Biochemist: The target is the bacterial biofilm protein TabA: MFLSDLTSWRARTPVLPQAVARALAALETRALDTLPPGRYPLDEEGMFLLIQELVTRPLADSRPEAHRDHADIQIVLAGRERFGMAAPDAALAPVDDLLATRDIAFYPTPTREWFVDLQPGQLAIFYPGDLHRPCVAVDAPAPVRKAVVKIHRRLLGL

The starting minibinder is: QLAEIKDLAFEIFYKNYKSNPEKYENLFKFAGETQNPKDLTKEEVRDLFDRLIELVEDPDFLDILFDADDDDDDDFFFYLYDFLRYFYRYAR

Structural biologist: All structures here are computed, so every effect on binding is a prediction, not a measurement.

Biochemist: Round one edits the binder with K15R+F78W. What do the original residues touch?

Structural biologist: Lys15 forms a salt bridge with target Glu53, and Phe78 rests against target Leu98, Arg102, Ile104 and Phe106. The pair is predicted to be neutral, so the start remains the baseline. Arg15 keeps the bridge and Trp78 keeps the hydrophobic partners, probably because each preserves the original chemistry.

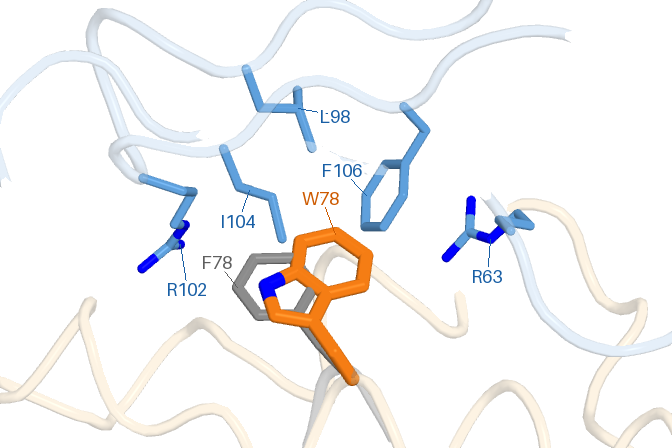
F78W beside target Leu98, Arg102, Ile104 and Phe106, with the old side chain gray, the new one orange and target residues blue. Each close-up shows one of several predicted models, with close polar atoms joined by dashes; the text counts only contacts that most of the models share.

Biochemist: What about L8A+D69E+F78Y?

Structural biologist: Leu8 lies against target Pro143, Asp69 grazes target Arg102, and Phe78 covers that hydrophobic patch. This variant scores below the baseline. Glu69 gains a backbone hydrogen bond to Arg102, but Ala8 hardly reaches Pro143, Tyr78 loses Leu98 and Arg102, and the pose shifts. Thinner packing may be responsible.

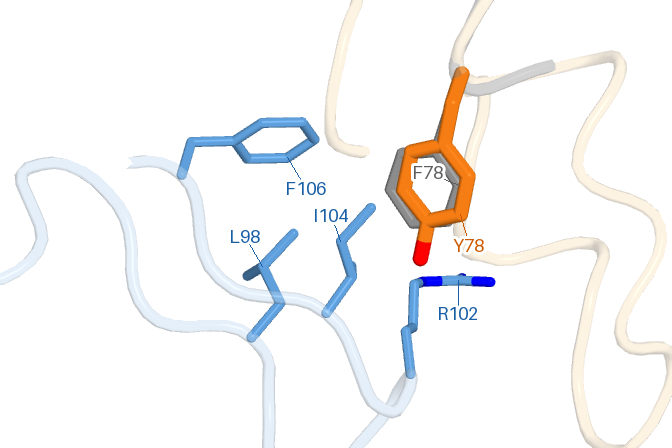
F78Y with target Leu98, Arg102, Ile104 and Phe106.

Biochemist: And D73L+R85E?

Structural biologist: Loop residue Asp73 brushes target Arg39 and Leu50, while Arg85 has no lasting partner. The combination is expected to reduce affinity sharply. No reliable pose emerges, so contacts cannot say which charge change matters.

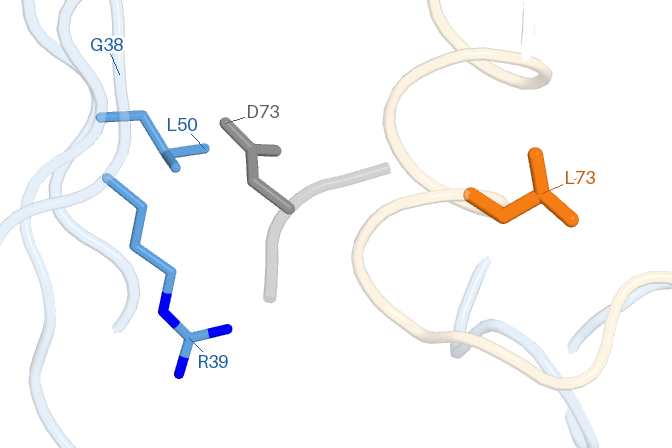
D73L near target Gly38, Arg39 and Leu50, with the variant overlaid on the earlier pose.

Biochemist: What does S19A do?

Structural biologist: Ser19, in helix 1, only skims target Pro37. The edit is predicted to be beneficial and joins the baseline. Ala19 lightly meets Pro36 and Pro37, and the binder's Asn20 gains a hydrogen bond to Pro37's backbone. A small, helix-friendly methyl group may settle better beside prolines than a hydroxyl does.

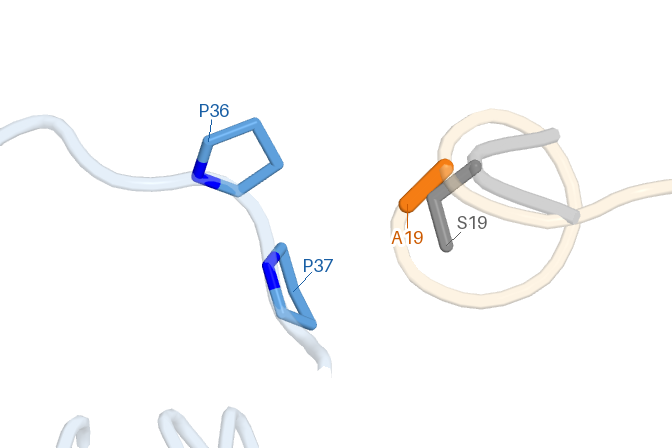
S19A beside target Pro36 and Pro37.

Biochemist: How does D74Q+F78V+R89H fare?

Structural biologist: Asp74 leans on target Arg102, Phe78 covers the Leu98 patch, and Arg89 pairs with target Asp61. The result scores far below the baseline. Gln74 still meets Arg102, but Val78 retains only Ile104, His89 loses the salt bridge, and the pose moves. Lost packing and lost charge could both contribute.

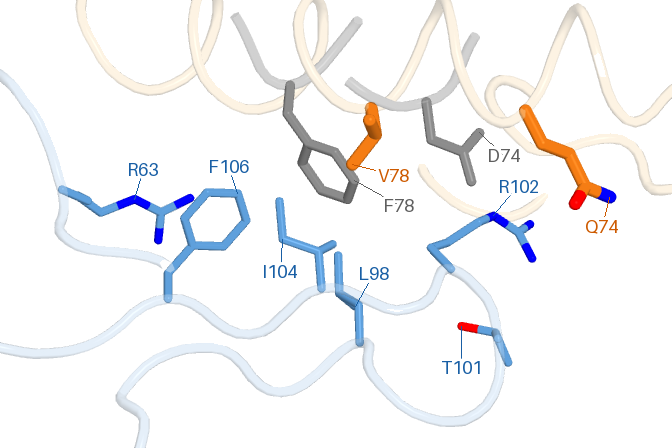
F78V and D74Q with target Leu98, Arg102, Ile104 and Phe106.

Biochemist: What happens with A19L+N20S+R89V?

Structural biologist: Ala19 sits by the target prolines, Asn20 bonds to Pro37's backbone, and Arg89 bridges to target Asp61. Together the edits are predicted to be strongly deleterious. Leu19 presses against Pro36, but Ser20 and Val89 have no stable partners, and the pose shifts. The added bulk apparently cannot replace those polar links.

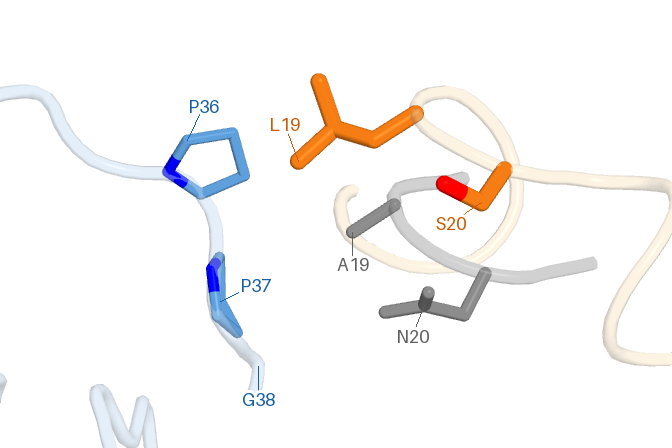
A19L and N20S near target Pro36, Pro37 and Gly38.

Biochemist: Take L8I+D69S+Y79F.

Structural biologist: Leu8 now touches target Val55, Ala142 and Pro143, and Asp69 is unpaired. Tyr79 contacts target Leu54, Val55, Arg57 and Cys135, and hydrogen-bonds to Val55's backbone. These edits are expected to reduce affinity. Ile8 keeps only Pro143, Ser69 grazes target Arg102, and Phe79 lies against Leu54, Pro134 and Cys135 without the hydrogen bond. Losing that hydroxyl may matter, as may isoleucine's different branching.

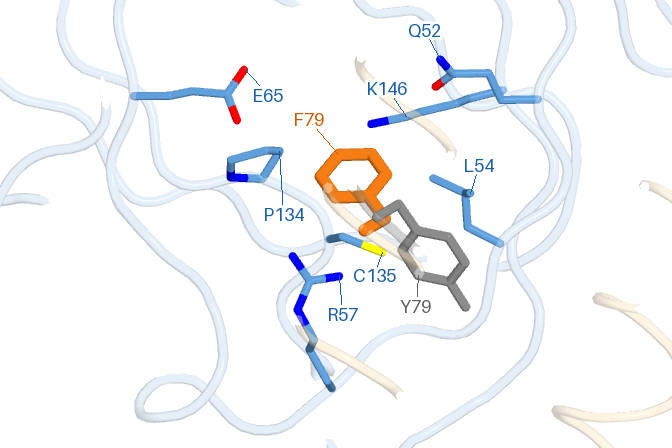
Y79F amid target Leu54, Arg57, Glu65, Pro134 and Cys135.

Biochemist: And F61Y by itself?

Structural biologist: Phe61, in helix 4, makes no consistent target contact. The variant scores below the baseline. Tyr61 makes none either, yet the binder's Asn20 and Tyr79 lose their hydrogen bonds to the target backbone. The effect seems indirect, perhaps through the binder's own packing.

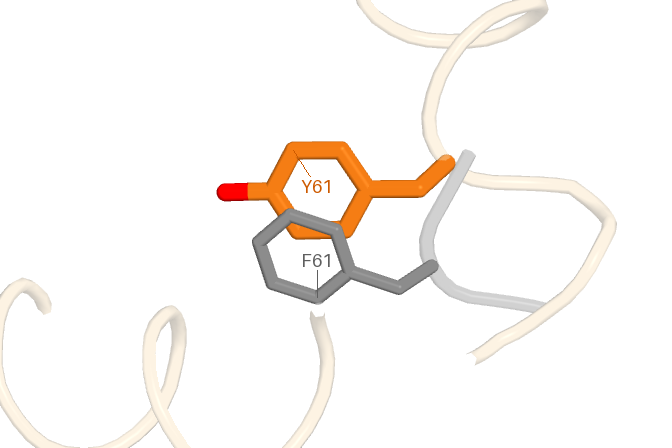
F61Y, with no target residue close enough to draw.

Biochemist: What about D74F?

Structural biologist: Loop residue Asp74 lies against target Arg102. A large drop in affinity is expected. The complex has no dependable pose, so I can only infer that an acid suits this spot beside an arginine, which also fits the earlier glutamine variant.

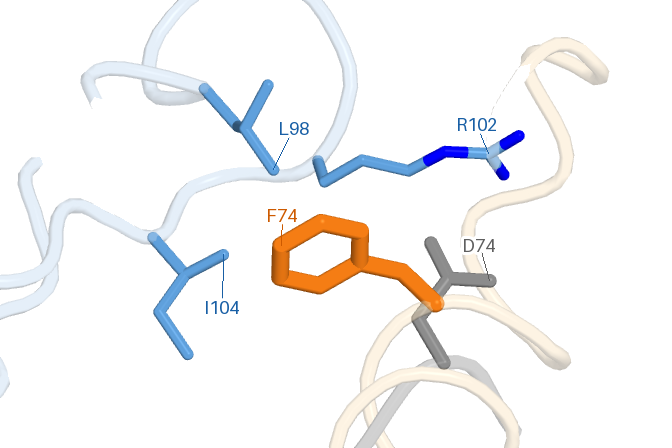
D74F near target Leu98, Arg102 and Ile104, with the variant superposed on the earlier pose.

Biochemist: Where does L62R+Y79Q land?

Structural biologist: Leu62, in helix 4, has no regular target partner, and Tyr79 sits by target Leu54, Val55, Arg57 and Cys135. The pair is expected to enhance affinity and becomes the baseline. Arg62 forms a salt bridge with target Asp96, despite approaching target Arg63. Gln79 keeps Leu54 and hydrogen-bonds to target Arg57 and Glu65, as an amide can both accept and donate. Either new connection could explain the gain.

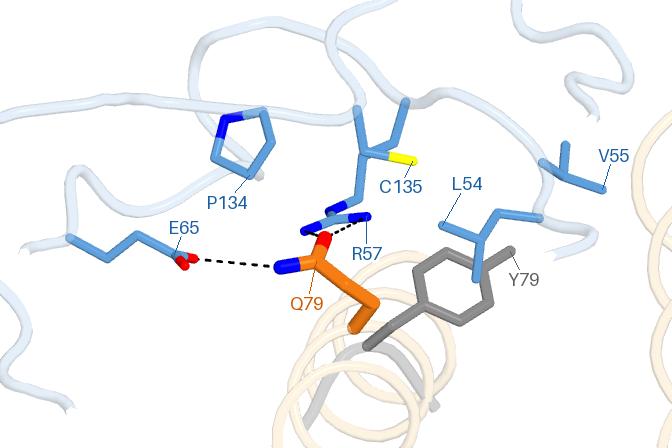
Y79Q with target Leu54, Val55, Arg57 and Glu65.

Biochemist: And F78I+Q79R?

Structural biologist: Phe78 still covers the Leu98 patch, and Gln79 links target Arg57 and Glu65. The prediction is neutral, leaving the baseline unchanged. Ile78 touches only Arg102 and Ile104, while Arg79 keeps Leu54 and trades the hydrogen bonds for a salt bridge with Glu65. That bridge may offset the lost packing.

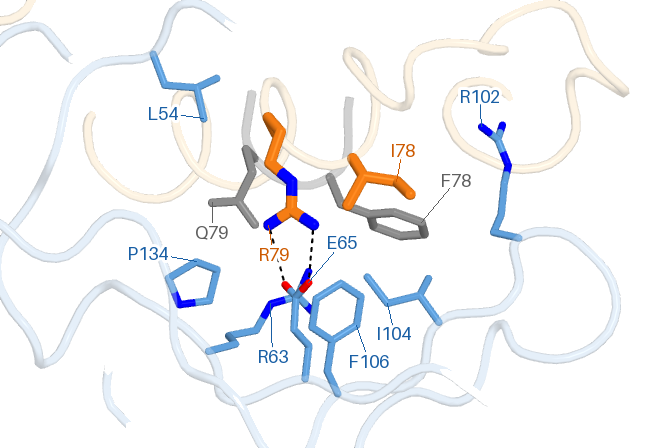
Q79R and F78I with target Leu54, Glu65, Arg102 and Ile104.

Biochemist: What does L65D do?

Structural biologist: Leu65, in helix 4, has no sustained contact with TabA. The edit is predicted to be severely deleterious. Asp65 finds no partner either, and the binder adopts a different pose. Contacts don't explain this, though a charge might disturb the binder's fold.

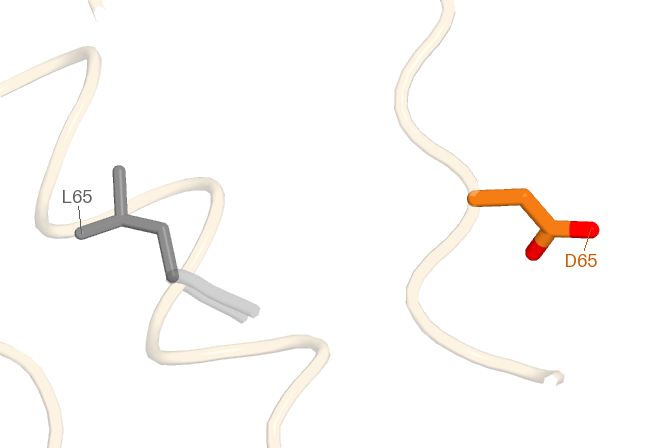
L65D, with the old binder placed on the new pose and no target residue within drawing range.

Biochemist: How about F61Y on the present baseline?

Structural biologist: Phe61 still lacks a target partner. This time the variant scores far below the baseline. No trustworthy pose is found, which again hints at a structural role for the phenylalanine.

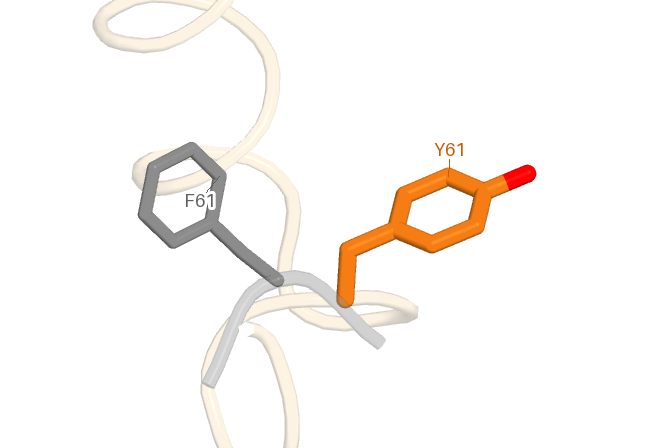
F61Y overlaid on the earlier pose, with no target residue near enough to show.

Biochemist: What comes of A9L+F83D?

Structural biologist: Ala9 just reaches target Val55, and Phe83 rests on Val55 and Arg57. The pair is expected to reduce affinity greatly. Leu9 meets Val55 and Asp83 forms a salt bridge with Arg57, but the binder's Gln79 loses its bond to target Glu65. Crowding, or a charge beside hydrophobic Val55, may outweigh the new contacts.

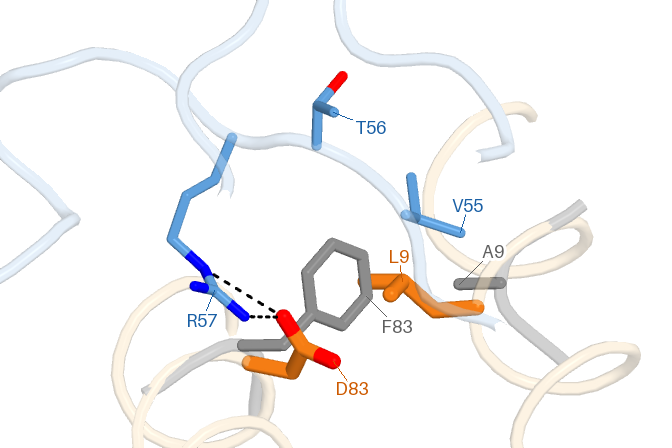
F83D and A9L near target Val55, Thr56 and Arg57.

Biochemist: And K15R+D70N+F83Q?

Structural biologist: Lys15 pairs with target Glu53 near target Arg145, Asp70 is unpaired, and Phe83 lies on target Val55 and Arg57. This variant scores above the baseline and replaces it. Arg15 keeps the bridge, Asn70 stays unpaired, and Gln83 hydrogen-bonds to Val55's backbone. The binder's Arg62 also no longer crowds target Arg63. An uncharged donor may suit that backbone, but no edit is isolated.

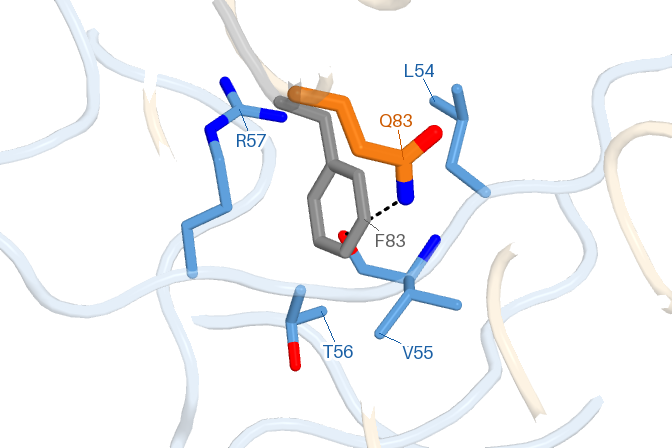
F83Q beside target Leu54, Val55, Thr56 and Arg57.

Biochemist: Which design is best overall?

Structural biologist: That one, carrying K15R+S19A+L62R+D70N+Y79Q+F83Q. It scores far above the start, with a confidently predicted interface: QLAEIKDLAFEIFYRNYKANPEKYENLFKFAGETQNPKDLTKEEVRDLFDRLIELVEDPDFRDILFDADNDDDDDFFFQLYDQLRYFYRYAR

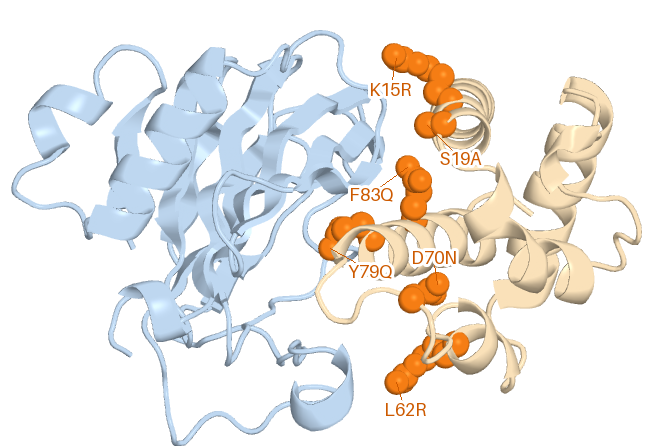
The final complex, with the target pale blue, the binder pale orange and side chains that differ from the start as orange spheres.

Biochemist: So what does TabA want from a binder?

Structural biologist: The predictions favor hydrophobic packing surrounded by matched polar groups. In helix 1, Ile5, Leu8 and Ile12 cover target Pro141, Pro143 and the Glu53 to Val55 strand. Position 15 suits a positive charge, and position 19 alanine, with Asn16 and Asn20 bonding to the target backbone.

In helix 5, Phe76 meets target Leu54, Tyr86 meets target Pro58, and Phe78 covers target Leu98, Ile104 and Phe106, though tryptophan and isoleucine appear in neutral combinations. Glutamines at 79 and 83 supply hydrogen bonds. The binder's Arg62, Asp75, Asp82 and Arg89 pair with target Asp96, Lys150, Arg63 and Asp61, respectively.

The clearest things to avoid are phenylalanine at 74, tyrosine at 61 and aspartate at 65, even though the latter two positions make no steady target contact. Replacing Leu8 or Arg89 and putting an acid at 83 also look unfavorable, but that evidence comes only from combined edits.